Client: This site mixes greasy side chains with acidic ones, so a binder has to bury the first without stranding the charges of the second. The target is a desulfoferrodoxin ferrous iron-binding domain-containing protein from Actinomycetota, and the binder is a nanobody.

Target sequence: MEVQTATDPAKLTETEEKHIPIIEIEGTEVVVKIGKKAHPMEEDHFIEWIELYQNSHLLSRKNLRPGRKPETLFHLRGEEGSLYAIAFCNKHGAWQSEEIF

Starting nanobody: EVQLVESGGGTVQPGGSLRLSCEVSGTTRNIYAKGWDRQAPGKQRELVATISFGGRTKYADSVKGRFAISRDKDKNTVYLEMNNLKPEDTAVYYCDVVRKEPFSSEYHHSWGQGTQVTVSS

The predicted pose of the binder on its target:
């Protein structure tokens, strides 16, 4: 599965604005939102799951359902290393956030 | 909205040690790095040490091997252990918290009020 990223981080396309995950950190809590503009969450078009990686290892995957907000919360366990998230859209594939070192 | 409280400064003789602490509170969203800057009389503020969200450290050449930055994620506190202090380390030391919004190229610094470190014979 190919993972899509921003082509120009300074100027996201409309599709990128709806798909690239946004990571917000507060202490040990991480909220991942898809994306800068909220992605649709309809029966035939929605974000199926969000994964959070730390130090290149999968911490967890959260499955989403239509009708919910395109976001989820993760709890870190004090581990070190960079973070990134991957989200999967049932129509437009997988999208990766910028990496937070 | 970020509140920074530094402590641990003081006066020591050359070769002495000090440990600085900075407690970070208030709005702590999207803090990507914490660190220490310093400013000696008549000089520009300079970076001393940083620690990133992921734990990567960087040091000014003048302090490598003598200073160590660390943190306590549970208490949201950052430390600077200063060993083998020299007169040229005399300065006001500032806690420096760096925030970055997603997909921004701009880093936003917040500094505390500073704590004085004086190294004199």

Consultant: All structures and outcomes here are computed, not measured. Numbering runs sequentially along each chain, with no antibody scheme. Initially, the binder's CDR1 pairs with the target strand around I25, CDR2 sits between I25 and F101, and CDR3 reaches target I22 and E98.

Client: Does the S52L, K100R mutant bind less or more avidly than the starting design?

Consultant: More avidly, by prediction. In CDR2, S52 hydrogen-bonds to the backbone of target F101, whereas leucine packs against that residue, and binder F53 gains a backbone hydrogen bond to it. In CDR3, arginine keeps lysine's salt bridge to target E98. The added nonpolar contact may help, but neither mutation is tested alone. Both enter the working design.

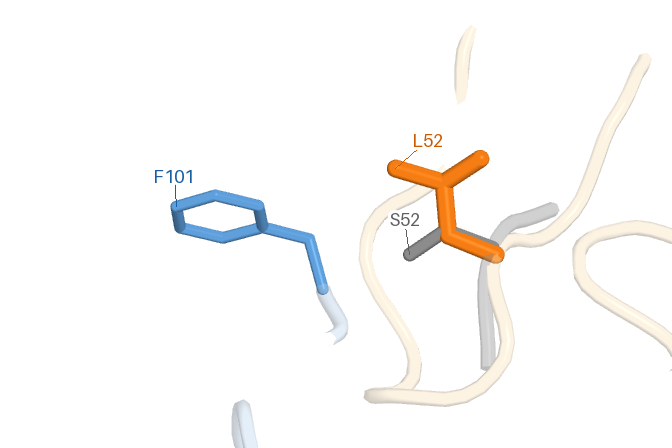
S52L beside target F101, with the old side chain gray, the new one orange and target residues blue. Throughout, dashed lines are the polar contacts of just the one model drawn; the text follows the consensus of the predictions, so the two can differ.

Client: With Y32Q and F53M, would the binder hold on more firmly?

Consultant: No, far less firmly in the prediction, which finds no reliable pose. CDR1's Y32 only grazes target F101, but binder F53 fills a hydrophobic patch of target I25, L76, L83 and I100. Flexible methionine may be a poor substitute for that ring, though Y32Q could contribute.

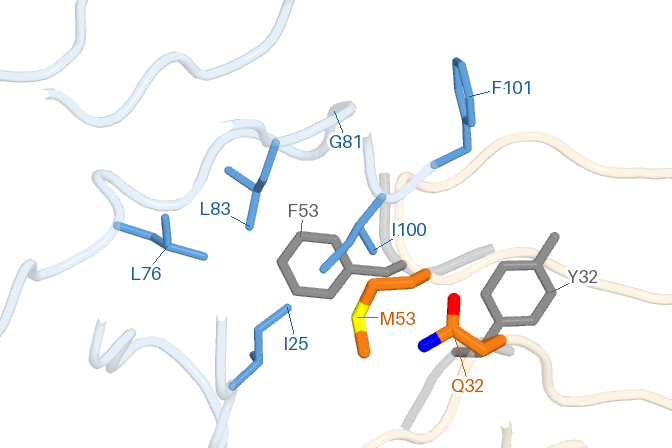
F53M and Y32Q with target I25, L76, L83, I100 and F101.

Client: How is binding affected by R100N and F103H?

Consultant: Very negatively, with no dependable binding mode predicted. Asparagine cannot replace R100's salt bridge to target E98. Histidine is more polar than CDR3's F103, which lies against target P9, L12, I20, I22 and E98. The pair leaves the cause unresolved.

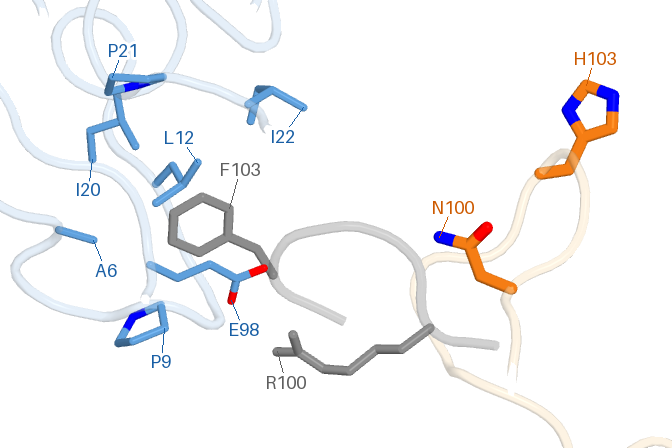
F103H and R100N overlaid on the earlier pose, near target I20, I22 and E98.

Client: Does the F53K, R100Y mutant lose or gain affinity?

Consultant: It is predicted to lose a great deal, and its placement becomes uncertain. Lysine brings a charge to the greasy patch around target L76 and L83, while tyrosine removes the charge facing target E98. Either could be costly.

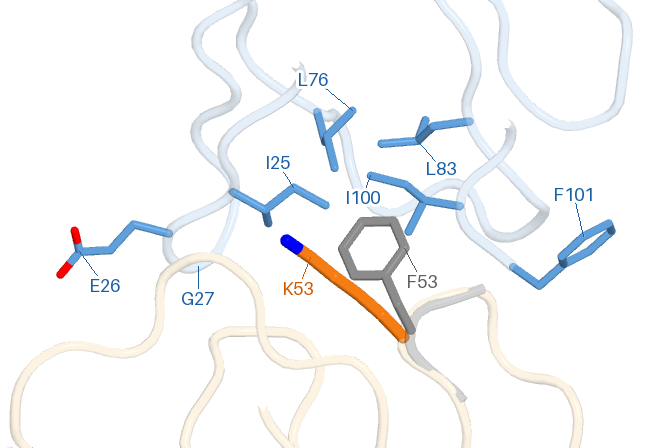
F53K overlaid on the earlier pose, among target I25, L76, L83 and I100.

Client: Does N30K bind less or more avidly than the working design?

Consultant: Far less avidly, the prediction says, with no convincing pose. CDR1's N30 bonds to the backbone of target I25 through both its own backbone and its side chain. Lysine might seem suited to the nearby glutamates, but it probably cannot reproduce that short amide's hydrogen bonding.

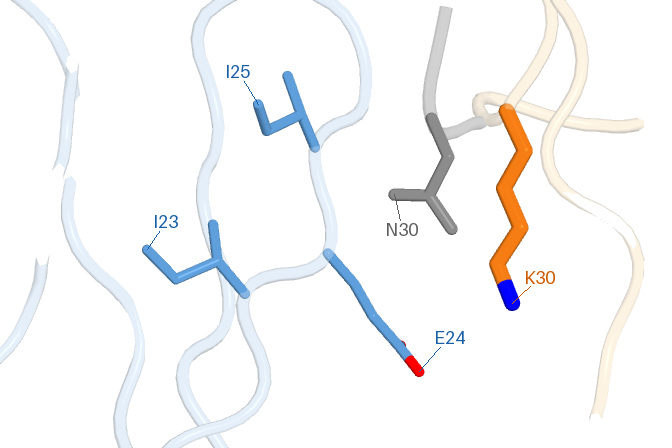
N30K overlaid on the earlier pose, beside target I23, E24 and I25.

Client: Would F53W with R100I give a firmer hold?

Consultant: No, the expected hold is much weaker, and no pose is trustworthy. Tryptophan keeps an aromatic ring but may be too bulky between target I25 and L83. Isoleucine also forfeits the salt bridge to target E98, so ring size alone cannot be blamed.

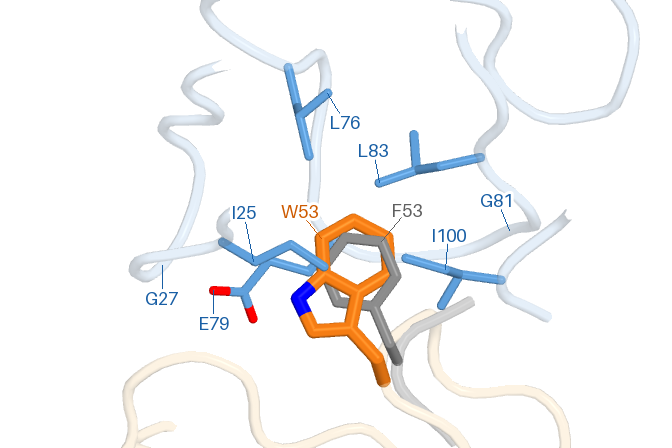
F53W among target I25, L76, L83 and I100.

Client: What do F53M and F103N do to binding?

Consultant: They harm it severely in the model, leaving the docking unsettled. Both rings go at once: one from the patch around target L76, the other from target I20 and I22. Methionine at 53 again accompanies a loss, but again has a partner mutation.

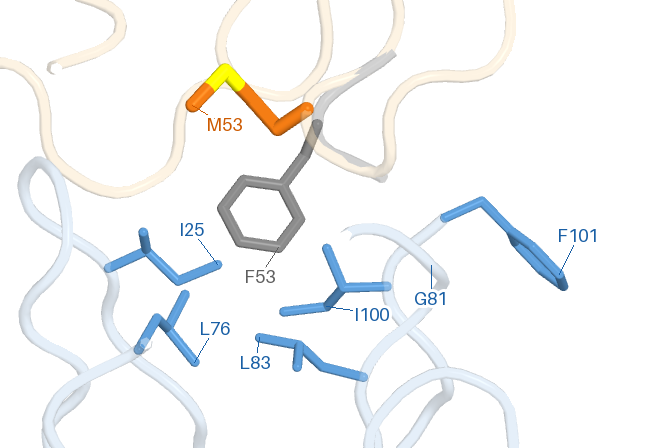
F53M overlaid on the earlier pose, near target I25, L76, L83 and I100.

Client: Is affinity lost or gained with F53Y alone?

Consultant: Predicted affinity is gained. Tyrosine still packs on target I25, L76 and L83, and now touches G27 and hydrogen-bonds to its backbone. It gives up contact with target I100 and the backbone bond to F101, while binder Y32 gains target I25 and framework K75 gains G27. The hydroxyl plausibly anchors the ring at the patch's polar rim. Y53 joins the working design.

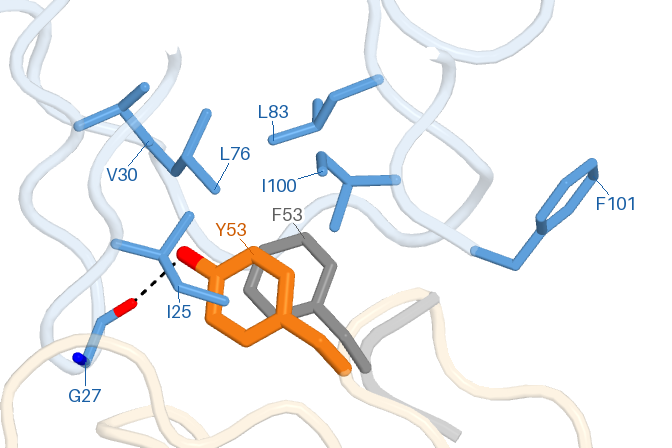
F53Y with target I25, G27, L76 and L83.

Client: Is the Y53E, F103P mutant a less or more avid binder?

Consultant: Much less avid, as modelled, with no credible pose. Glutamate puts a negative charge where Y53 covers hydrophobic target residues. Proline removes F103's ring and, lacking a backbone NH, may disrupt its backbone hydrogen bond to target E98.

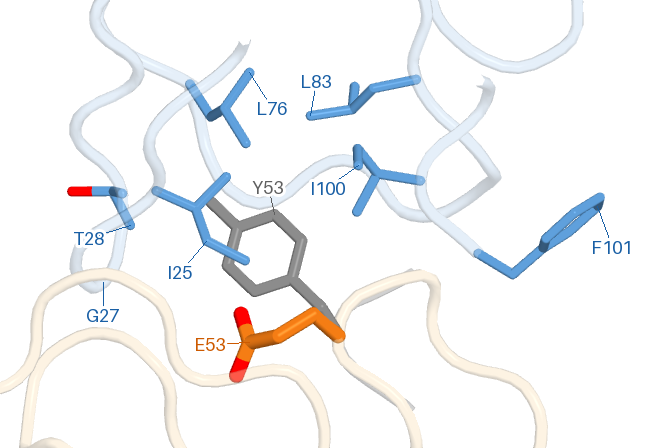
Y53E overlaid on the earlier pose, near target I25, G27, L76 and L83.

Client: Would the binder grip more firmly with L52Y and Y53F?

Consultant: No, its computed grip is far weaker. Y52 hardly reaches target F101, where leucine packs. F53 occupies the hydrophobic patch but lacks the hydrogen bond to target G27. Binder Y32 and K75 lose their packing too, although R29 gains a salt bridge to target E24. Undoing F53Y presumably costs something, and Y52 may fit poorly besides.

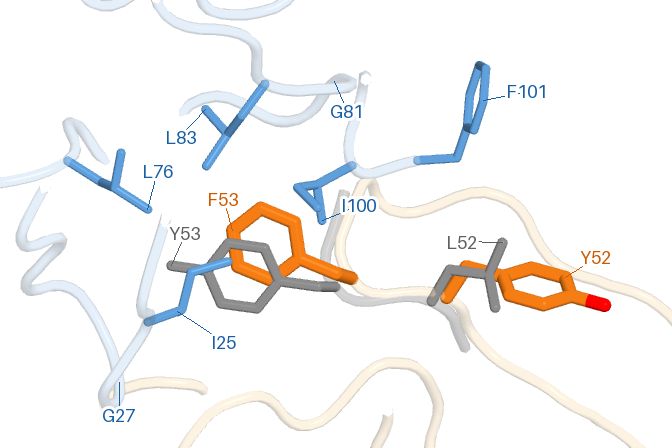
Y53F and L52Y with target I25, G27, L83 and F101.

Client: How does binding respond to R29H and I31M?

Consultant: Very badly, according to a prediction that settles on no pose. In the working design, CDR1's R29 only brushes target E24, I25 and E26, and I31 only brushes I25. Such light contacts don't explain the loss; reduced charge attraction or an altered loop shape might.

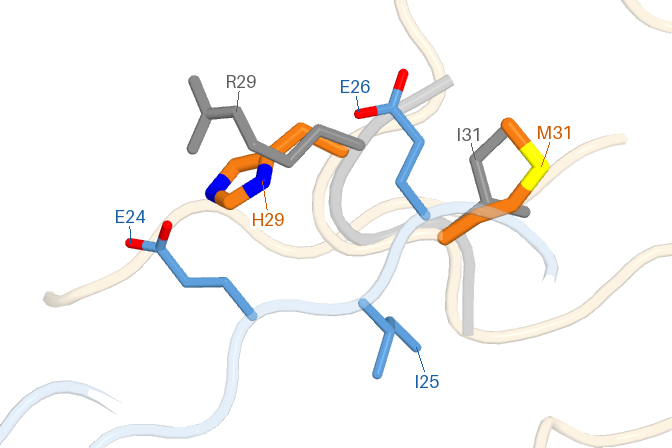
R29H and I31M overlaid on the earlier pose, beside target E24, I25 and E26.

Client: Does the N30F, G55F mutant lose or gain affinity?

Consultant: It loses heavily in the prediction, and has no reliable orientation. Phenylalanine cannot supply N30's side-chain hydrogen bond to target I25. G55 scarcely touches target E80, but a ring there could crowd or strain CDR2.

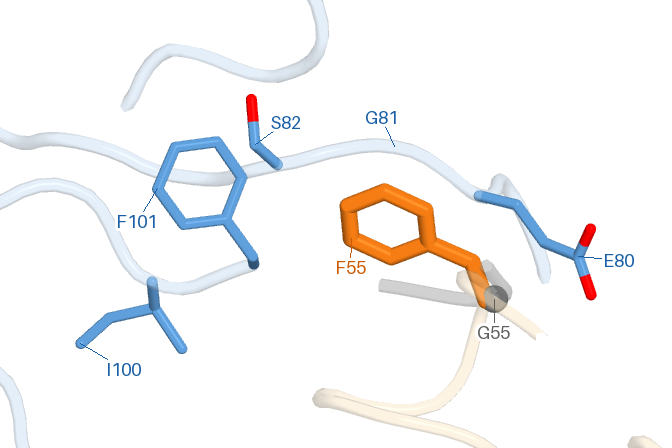
G55F overlaid on the earlier pose, near target E80, G81 and F101.

Client: Does G54E make binding less or more avid?

Consultant: Far less avid, by prediction, with no secure pose. CDR2's G54 makes a backbone-to-backbone hydrogen bond with target G81. That close approach probably leaves little room for a side chain, especially an acidic one near target E80.

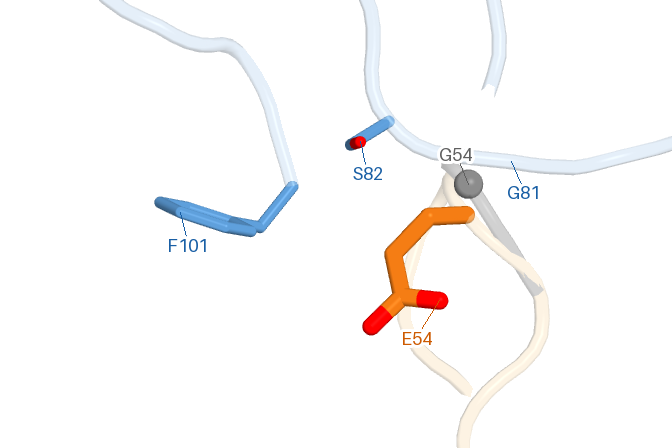
G54E beside target G81, S82 and F101.

Client: Would V98A with F103H hold the target more firmly?

Consultant: Yes, a firmer hold is predicted. Binder position 98, in CDR3, makes no steady contact as either valine or alanine. H103 keeps the backbone hydrogen bond and packing with target E98 but sheds P9, I20 and I22, while binder Y53 gains target I100. The contacts don't readily explain the gain, and neither mutation can take sole credit. Both enter the working design. Since histidine is acceptable here, R100N becomes the likelier culprit in the earlier pair.

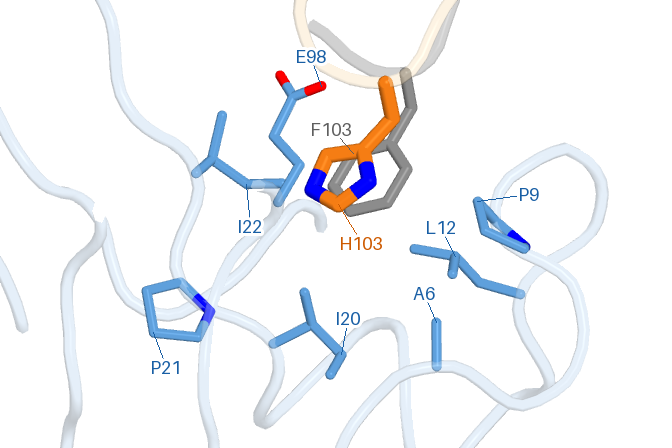
F103H with target P9, I20, I22 and E98.

Client: How is binding affected by N30V and R56Q?

Consultant: The modelled effect is strongly negative, and the pose is uncertain. Valine lacks the amide that bonds to the backbone of target I25, while CDR2's R56 only skims target F101. The result with N30K points toward position 30, without clearing R56Q.

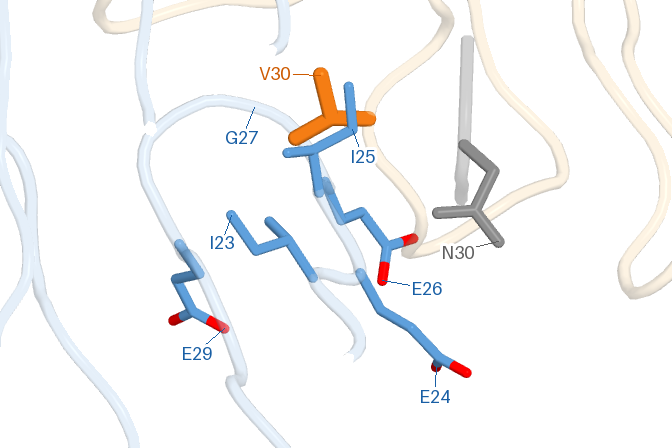
N30V overlaid on the earlier pose, beside target E24, I25 and E26.

Client: Do T28K and Y53S bring a loss or a gain in affinity?

Consultant: A large predicted loss, with no believable pose. CDR1's T28 hydrogen-bonds to target E26, an arrangement the longer lysine may not preserve. Serine retains a hydroxyl but is probably too short to reach target G27 or cover the hydrophobic patch as Y53 does.

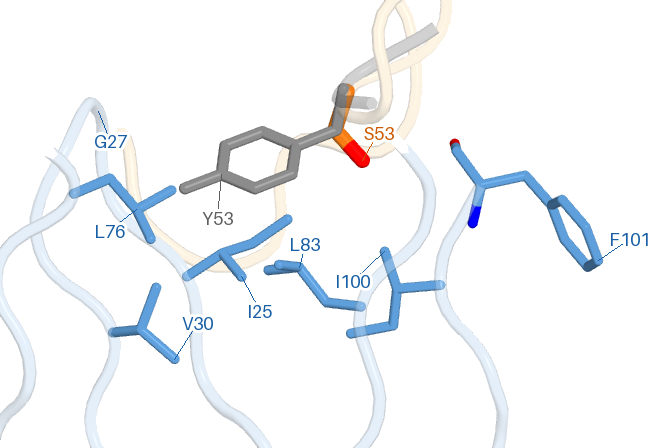
Y53S overlaid on the earlier pose, among target I25, G27, L76, L83 and I100.

Client: Does the R56G, P102M mutant bind less or more avidly?

Consultant: Much less avidly, the model suggests. CDR3's P102 packs on target I22, and methionine extends this to I23, E98 and I100. Binder N30 and H103 also add contacts, while K75 leaves target G27 and position 56 loses its faint touch on F101. More contact evidently need not help. Removing proline and introducing glycine may loosen both loops.

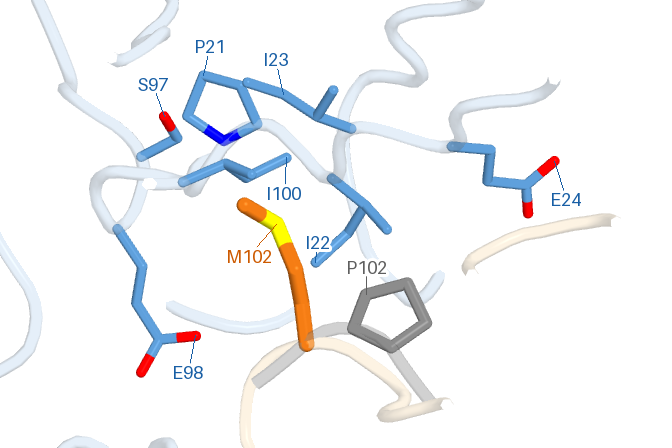
P102M with target I22, I23, E98 and I100.

Client: Would I31M alone give a firmer hold?

Consultant: No, the predicted hold is weaker. Both side chains merely graze target I25, so the contacts offer no explanation; branched isoleucine may support CDR1's shape. The loss is milder than with R29H alongside, hinting that R29 matters too, although the working design has changed in between.

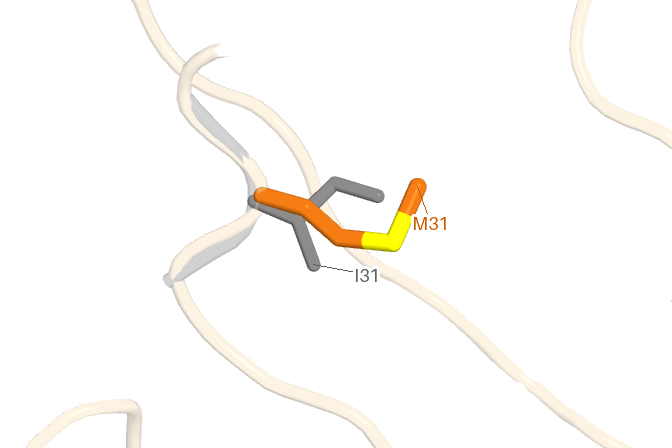
I31M, with no target residue close enough to be drawn.

Client: Which design comes out best overall?

Consultant: The one carrying S52L, F53Y, V98A, K100R and F103H. It is predicted to bind far better than the start, with a confidently modelled interface.

Final nanobody: EVQLVESGGGTVQPGGSLRLSCEVSGTTRNIYAKGWDRQAPGKQRELVATILYGGRTKYADSVKGRFAISRDKDKNTVYLEMNNLKPEDTAVYYCDVARREPHSSEYHHSWGQGTQVTVSS

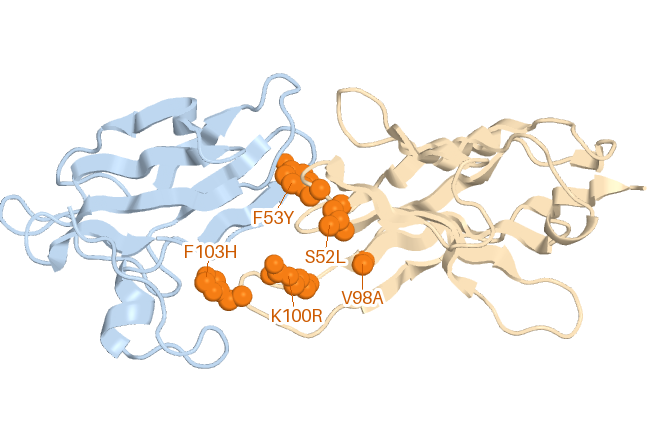
The final complex, with the target pale blue, the binder pale orange and side chains that differ from the start as orange spheres.

Client: What does this target want from a binder?

Consultant: The predictions favor tyrosine at binder position 53, covering target I25, L76, L83 and I100 while hydrogen-bonding to G27. They favor N30's short amide against the backbone of target I25, and G54's lack of a side chain against target G81. Single mutations support those three choices, along with isoleucine over methionine at 31.

With less certainty, they favor binder L52 on target F101, Y32 on target I25 and I100, P102 on target I22, and H103 against target E98. Around the acidic rim, binder R29, R71 and R100 pair with target E24, E80 and E98 respectively, and T28 bonds to E26. They argue against charged or small residues at 53, bulk at 54, replacing N30 and removing the positive charge at 100, though several of these warnings rest on paired mutations.